Engineer: The target is a DUF2384 domain-containing protein from Gammaproteobacteria.
Target sequence: MNYAHTVAKPDPADVLGKSTLNAGRHLGLSAEQVGEIIGRGRTSITRNGIDPTSKAGDLAMLLVRLYRSVHTLMGGDDANIRHFMTTNNRGTQGRPIDQIFRVDGLVRVVSYLDAMRGRA
Starting nanobody, our first working design: QVQLVESGGGPVEAGGSLRLSCAASGRTVSIIRFAWFRQAPGKEREFLSVLFVSIGITSIADSVKGRFTMSRDPAKITVYLQMNGLKPEDTAVYYCAAKSFLSLSPNEPRKGFQDWGQGTQVTVSS

Modelled complex:
């Protein structure tokens, strides 16, 4: 049997847009807040997706990584995930939900989560 | 620090195939993008393909679409470039590159890729 059953490749910008809005929803963010974090309007994300080669795309991929890391650490429980986001964290030196609106804060939270996963 | 090591290059006859490998080591959990580039003598470095790690999607440059395919070993931090229908024009040094989320900065976001392999030579004879 030929494995090469061809399937049309999904549009990377559309996939990233949907993945980012989904990650934001589970983290307790509105679509507008997701847009503010990555530097895009909500309507632009839903209509055009997010170009993964853009600055907004890099930030979006980082937000998706944040969600997946916290999902793993919190056993997939949305209540625990939102508690993590809204609770002051000594390791990140603030509340993750506030910190992720600046690039340096977003990087700090993801780095913290990656370090915690390395210890698990 | 991420270290990238390419392998699988070498001589090949026109119409042939090669599979290049790029093994990553070091702080590989921080990688958000992998890419393949090539550089022929006297030419600028040419983008070939990218893998967006968070969403598992690859994108291929139009110049090699239909002939080159990028993939990842799900069990390892290794990415591949499958090259089919090779032509003398494909003769070049092929490079693997990676971008880390640690390179993102509010004041001066670093563009492009920060980690590069040493390259592997591909020589296509007619």
């Amino acid at each position: 049997m030929n494995y090469a059953h061809t399937v049309a490749k999904p549009d990377p910008a559309d996939v990233l847009g949907k993945s980012t809005l989904n990650a934001g929803r589970h983290l307790g963010l509105s679509a507008e807040q997701v847009g503010e974090i990555i530097g895009r309007g909500r309507t632009s994300i839903t209509r055009n997706g997010i170009d993964p080669t853009s600055k907004a795309g890099d930030l979006a991929m980082l937000l998706v990584r944040l969600y997946r890391s916290v999902h793993t650490l919190m056993g997939g429980d949305d209540a625990n995930i939102r508690h993590f986001m809204t609770t002051n964290n000594r390791g990140t030196q603030g509340r993750p939900i506030d910190q992720i609106f600046r690039v340096d804060g977003l990087v700090r939270v993801v780095s913290y989560l990656d370090a915690m996963r390395g210890r698990a | 620090q991420v270290q990238l090591v390419e392998s699988g290059g070498g001589p090949v006859e026109a119409g042939g195939s090669l599979r290049l490998s790029c093994a990553a080591s070091g702080r590989t959990v921080s990688i958000i993008r992998f890419a393949w580039f090539r550089q022929a003598p006297g030419k600028e470095r040419e983008f070939l393909s990218v893998l967006f790690v968070s969403i598992g999607i690859t994108s291929i440059a139009d110049s090699v679409k239909g002939r080159f395919t990028m993939s990842r070993d799900p069990a390892k931090i290794t990415v591949y470039l499958q090259m089919n229908g090779l032509k003398p024009e494909d003769t070049a040094v092929y490079y693997c590159a990676a971008k880390s989320f640690l390179s993102l900065s509010p004041n001066e976001p670093r563009k492009g890729f920060q980690d590069w392999g040493q390259g592997t030579q591909v020589t296509v004879s007619s």
Every structure and every verdict here comes from computational prediction of how the two proteins meet; nothing was measured at the bench.

Engineer: The first variant is S105G, in the binder's CDR3, counting residues straight along the chain. The model can't place the starting design reliably, so Ser105 has no dependable contacts. Is predicted binding diminished?

Analyst: Yes, diminished. Gly105 gives no reliable placement either, so the contacts can't explain the drop. Ser105 stays.

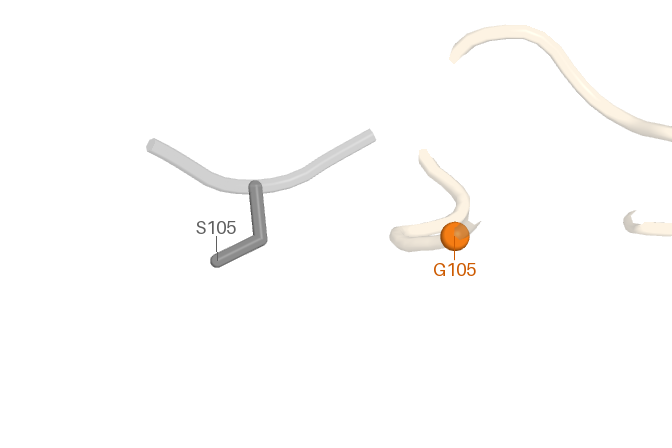
S105G, with the old binder laid onto the new pose, the old side chain gray and the new residue orange; no target residue, which would be blue, is close enough to be drawn. Throughout, dashed lines are the polar contacts of just the one model drawn; some don't hold up in repeat predictions, and the text doesn't count them.

Engineer: Next is S54P, in CDR2, again starting from a residue with no dependable contacts. Estimate whether it improves, impairs or maintains binding.

Analyst: It likely improves binding, by a large predicted margin. The model now places the binder with confidence: Pro54 rests against the target's Met61, and its backbone hydrogen-bonds to the target's Arg68. Proline is nonpolar and rigid, which may suit a loop lying beside methionine. Pro54 joins the working design.

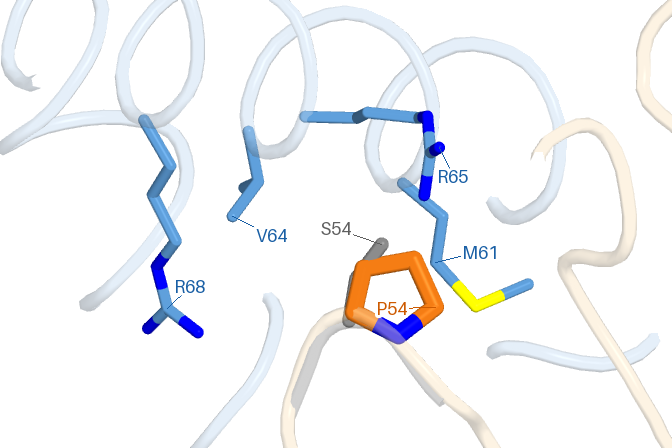
S54P, with the target's Met61, Val64, Arg65 and Arg68.

Engineer: Back to CDR3 for S105L. In the working design Ser105 only grazes the target's Val103. Is this variant worse at binding than the running best?

Analyst: No, it's predicted to be better. Leu105 reaches the target's Asp104 and Val107, though the binder's Pro109 gives up its contact with the target's Lys55. The likely gain is greasy surface: leucine can cover Val107 in a way that small, polar serine can't. Leu105 is carried forward.

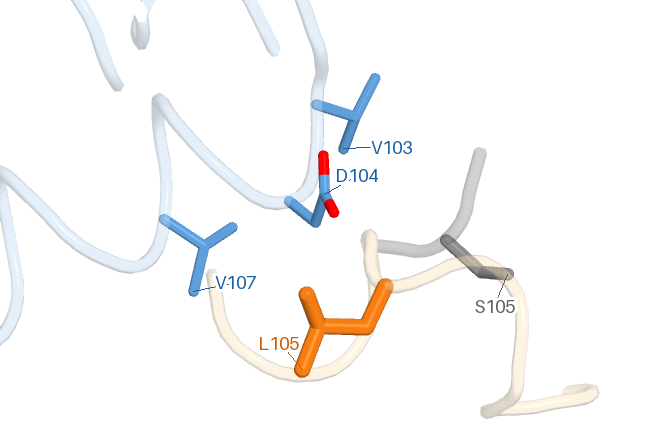
S105L, with the target's Val103, Asp104 and Val107.

Engineer: Now a double swap, I55F in CDR2 with F101M in CDR3. Ile55 sits on the target's Val15 and Leu16, while Phe101 covers Leu62, Val107 and Val110. If the working design acquires both, which direction would binding move?

Analyst: Downward, most likely, and far. The model loses its confident placement, so there are no new contacts to read. Both swaps alter nonpolar side chains that fill the interface, and this variant can't say which does the harm. Neither is kept.

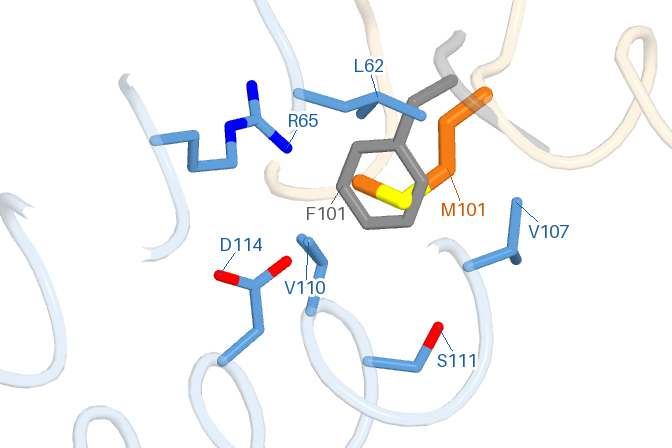
F101M, with the target's Leu62, Arg65, Val107, Val110, Ser111 and Asp114.

Engineer: Another pair, both in CDR2: F52Y and P54L. Phe52 lies against the target's Pro52, Thr53 and Met61; Pro54 touches Met61 and Val64. Is it correct to say this variant outperforms the running best?

Analyst: Incorrect; it is predicted to underperform badly, again without a reliable placement. Tyrosine brings a polar hydroxyl into a mostly nonpolar contact, and leucine gives up proline's rigidity. Either could be at fault, and the two aren't separated. The working design is unchanged.

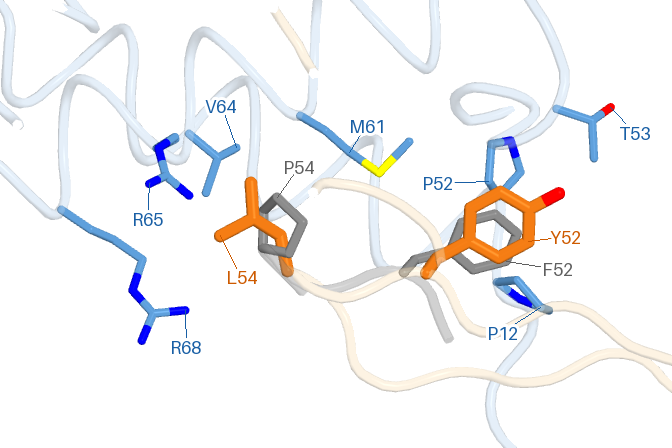
F52Y and P54L, with the target's Pro12, Pro52, Thr53, Met61, Val64, Arg65 and Arg68.

Engineer: Then N107S, in CDR3, where Asn107 has no lasting contact with the target. Is it a stronger or weaker binder than the running best?

Analyst: Neither; the prediction puts it about on par. Ser107 doesn't settle on the target either, which fits a flat result. Elsewhere the binder's Val29 picks up the target's Asp114 and its Pro106 picks up Val103, with no clear benefit. The swap isn't adopted.

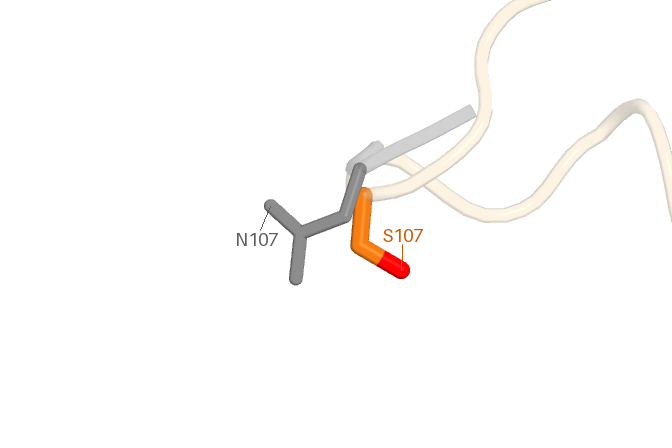
N107S, with no target residue close enough to be drawn.

Engineer: Keep N107S but pair it with F101Y. Phe101 still covers the target's Leu62, Val107 and Val110, and Asn107 is still idle. Is binding diminished in this variant?

Analyst: No; it is predicted to be enhanced. Tyr101 keeps all three nonpolar contacts, adds Arg65 and Asp114, and hydrogen-bonds to Asp114. Ser107 remains idle. Since N107S alone came out flat, the gain probably comes mainly from tyrosine, whose ring stays on the greasy patch while its hydroxyl offers a polar partner for the aspartate. Both swaps enter the working design.

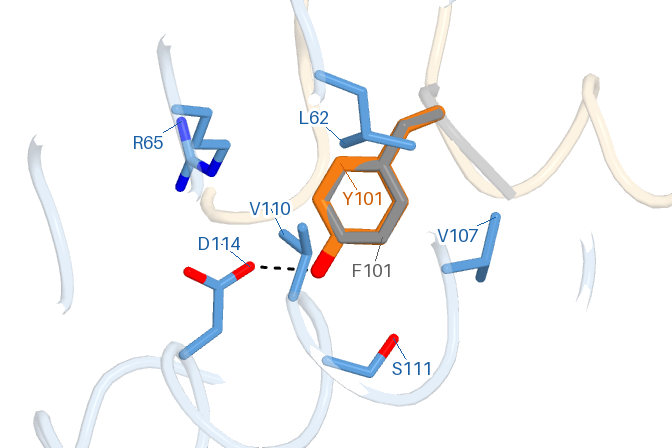
F101Y, with the target's Leu62, Arg65, Val107, Val110, Ser111 and Asp114.

Engineer: Position 105 again, with L105G. Leu105 now covers the target's Asp104 and Val107. Does it improve, impair or maintain binding?

Analyst: It likely impairs it, by a wide margin. Gly105 merely brushes Val103 and Asp104. Pro106 gains a backbone hydrogen bond with Asp104 and Pro109 reaches Lys55 and Leu59, but those don't appear to compensate. Glycine has no side chain to cover Val107, the likeliest reason. Leu105 stays.

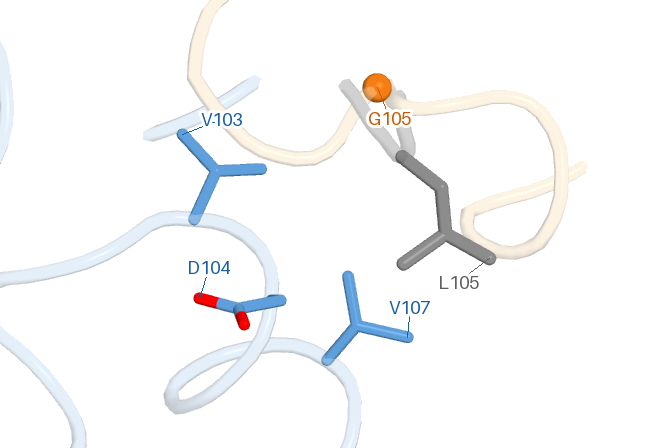
L105G, with the target's Val103, Asp104 and Val107.

Engineer: Next, Y101R. Tyr101 touches the target's Leu62, Arg65, Val107, Val110 and Asp114, and hydrogen-bonds to Asp114. Is this variant worse than the running best?

Analyst: Yes, far worse by prediction, and the confident placement is gone. Arginine could in principle pair with Asp114, but it would also put a positive charge among nonpolar residues and near the target's own Arg65, a likely source of trouble. Tyr101 stays.

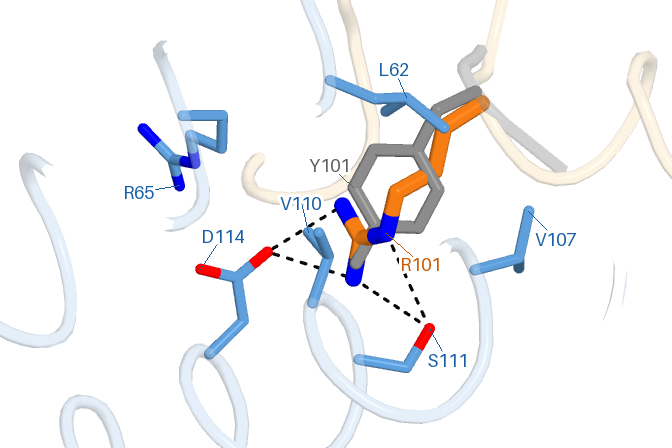
Y101R, with the target's Leu62, Arg65, Val107, Val110, Ser111 and Asp114.

Engineer: A pair across two loops: P54I in CDR2 and S103R in CDR3. Pro54 touches the target's Met61, Val64 and Arg65, with its backbone bonded to Arg68; Ser103 has no steady contact. Which way would binding move?

Analyst: Downward, most likely. Yet Ile54 keeps every contact Pro54 had, Arg103 finds no steady partner, and the binder's Leu104 even gains the target's Leu62. The contacts don't account for the drop, and the swaps aren't separated. Neither is kept.

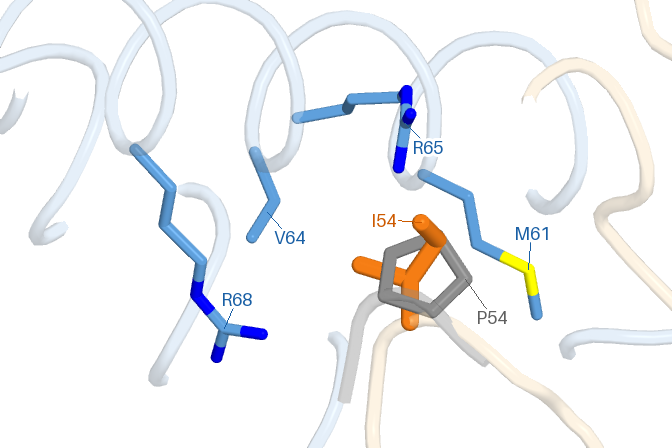
P54I, with the target's Met61, Val64, Arg65 and Arg68.

Engineer: Y101W is next, replacing the same Tyr101 and its contacts with Leu62, Arg65, Val107, Val110 and Asp114. Does it outperform the running best?

Analyst: Incorrect; it is predicted to fall far short. Trp101 keeps Leu62, Val107, Val110 and a hydrogen bond to Asp114, and adds Ser111, but loses Arg65. The binder's Pro54 loses Arg65 too. Tryptophan's greater bulk may fit this spot poorly, even though it is aromatic and can hydrogen-bond. The working design holds.

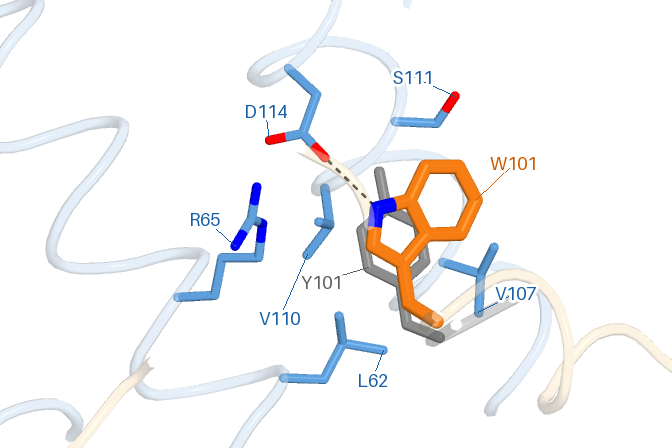
Y101W, with the target's Leu62, Arg65, Val107, Val110, Ser111 and Asp114.

Engineer: P54I returns, now with I57V, also in CDR2. Pro54's contacts are as before, and Ile57 sits on the target's Pro12 and Val15. Stronger or weaker?

Analyst: Weaker, by prediction. Ile54 again reproduces proline's contacts, while Val57 keeps Pro12 but loses Val15. Valine's shorter side chain may explain part of the loss, but P54I could contribute as well. Both are dropped.

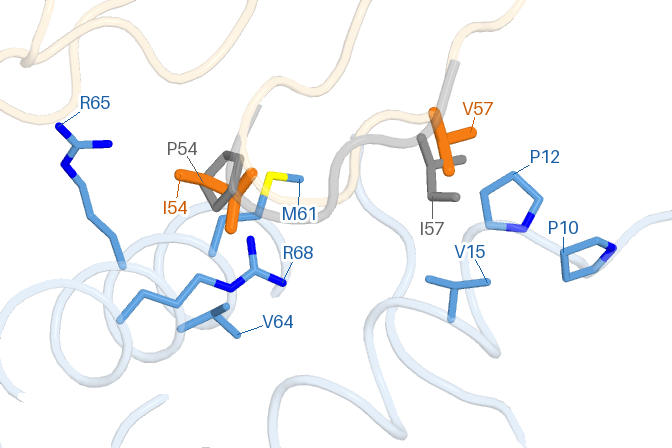
P54I and I57V, with the target's Pro10, Pro12, Val15, Met61, Val64, Arg65 and Arg68.

Engineer: Over to CDR1 for T28I. Thr28 has no steady contact with the target. Is binding diminished?

Analyst: No, it is predicted to be essentially undiminished, and not enhanced either. Ile28 finds no steady contact, which fits. Pro54 loses its touch on Arg65 here, so that one contact probably matters little by itself. Thr28 stays.

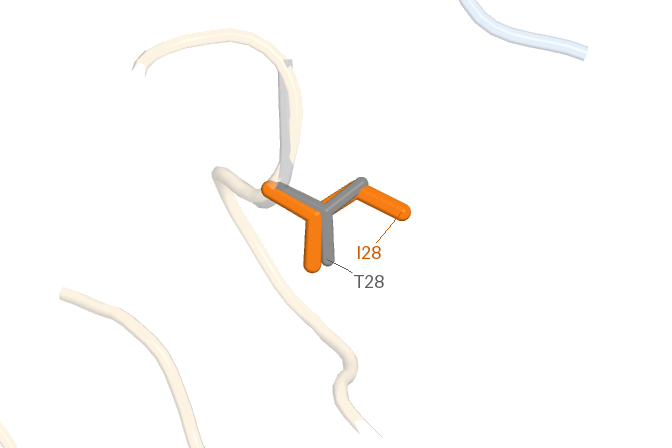
T28I, with no target residue close enough to be drawn.

Engineer: Two CDR2 swaps together, F52M and I55T. Phe52 covers the target's Pro52, Thr53 and Met61; Ile55 covers Val15 and Leu16. Improve, impair or maintain?

Analyst: Likely impair, severely. Met52 keeps Pro52 and Met61 but drops Thr53. Thr55 shifts to Met61 and Val64, abandoning Val15 and Leu16; Ile57 reaches Leu16, but Pro54 loses Met61 and Tyr101 loses its packing on Asp114. Less nonpolar cover is a plausible cause, though the pair can't be split. Neither is adopted.

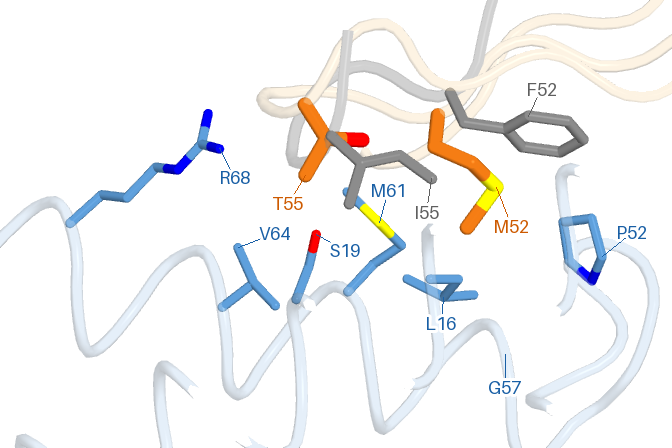
F52M and I55T, with the target's Leu16, Ser19, Pro52, Gly57, Met61, Val64 and Arg68.

Engineer: P54F, on its own this time. Pro54 still touches Met61, Val64 and Arg65, with its backbone bonded to Arg68. Is the variant worse than the running best?

Analyst: Yes, worse by prediction. Phe54 keeps Met61, Arg65 and the backbone bond but loses Val64. Around it, Val29's backbone bond to Arg65 disappears and Tyr101 no longer packs on Arg65 or Asp114. The larger ring may be disturbing its neighbors. Pro54 stays.

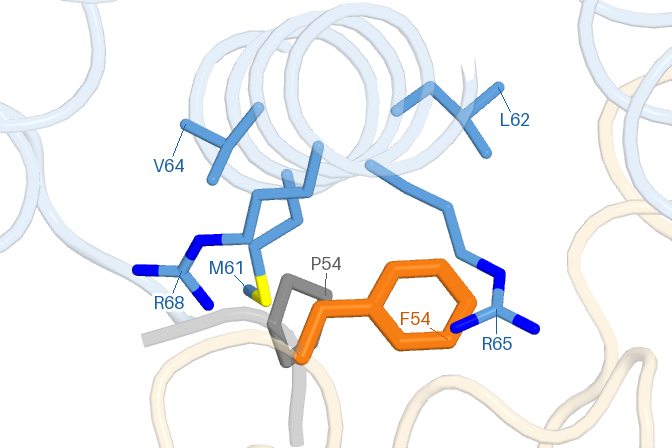
P54F, with the target's Met61, Leu62, Val64, Arg65 and Arg68.

Engineer: In CDR1, R33P. Arg33 forms a salt bridge with the target's Asp58. Which direction would binding move?

Analyst: Downward, most likely, and steeply. No reliable placement survives. Proline is uncharged, so it can't replace the salt bridge, probably a major part of the loss. Arg33 stays.

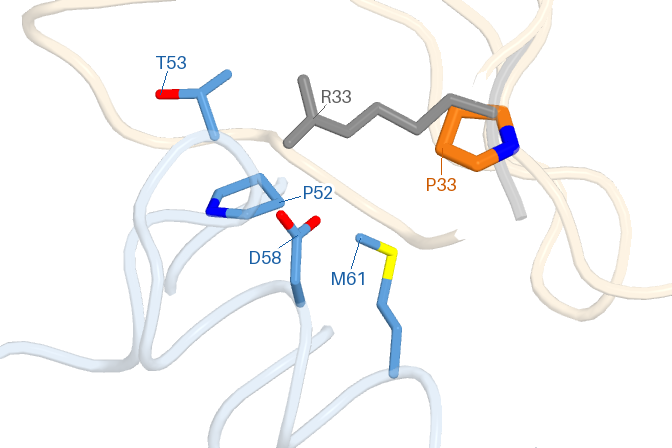
R33P, with the variant laid onto the earlier design's pose and the target's Pro52, Thr53, Asp58 and Met61.

Engineer: And its neighbor, I32R. Ile32 also rests against the target's Asp58. Does this variant outperform the running best?

Analyst: Incorrect; it is predicted to do far worse, with no confident placement. A positive charge near Asp58 sounds attractive, but Arg33 already fills that role, and a second arginine beside it may be unfavorable. Ile32 stays.

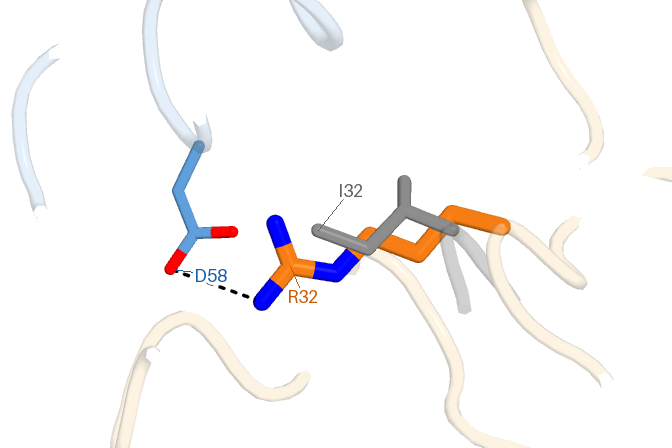
I32R, with the target's Asp58.

Engineer: So which design finishes as the best?

Analyst: The one carrying S54P, S105L, F101Y and N107S, predicted to be far better than the start.
Final sequence: QVQLVESGGGPVEAGGSLRLSCAASGRTVSIIRFAWFRQAPGKEREFLSVLFVPIGITSIADSVKGRFTMSRDPAKITVYLQMNGLKPEDTAVYYCAAKSYLSLLPSEPRKGFQDWGQGTQVTVSS

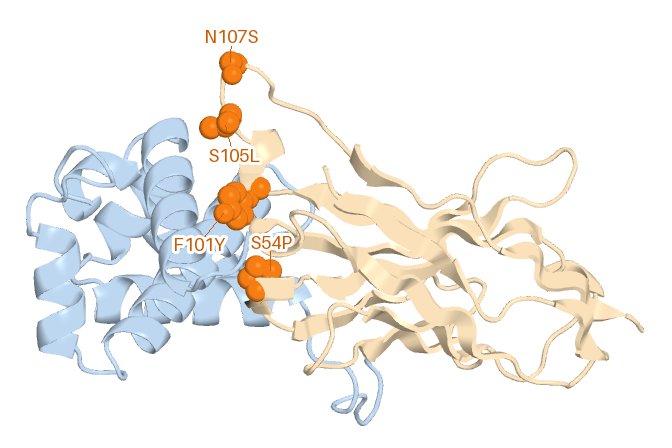
The whole final complex, target pale blue and binder pale orange, with the side chains that differ from the start shown as orange spheres.

Engineer: What does this target want from a binder?

Analyst: The predictions favor nonpolar side chains over a largely helical, greasy surface, with polar groups placed only where they have partners. At 101, tyrosine is favored: it covers Leu62, Val107 and Val110 and bonds to Asp114, whereas arginine and tryptophan both fare far worse. At 105, leucine over Val107 beats serine and glycine. At 54, proline is the best residue tried; phenylalanine is worse alone, and isoleucine and leucine appear only in losing pairs, so their own effects are unsettled.

In CDR1, keep Arg33 for Asp58 and a nonpolar Ile32 beside it. In CDR2, Phe52, Ile55 and Ile57 cover Pro52, Met61, Val15, Leu16 and Pro12; changes there fare poorly, but always in pairs, so the case for each is suggestive. Positions 28 and 107, which don't touch the target, tolerate the swaps tried. Avoid unpartnered charge, lost nonpolar cover and excess bulk, and don't trust a contact count alone: Trp101 keeps most of tyrosine's contacts and is still predicted to bind far less well.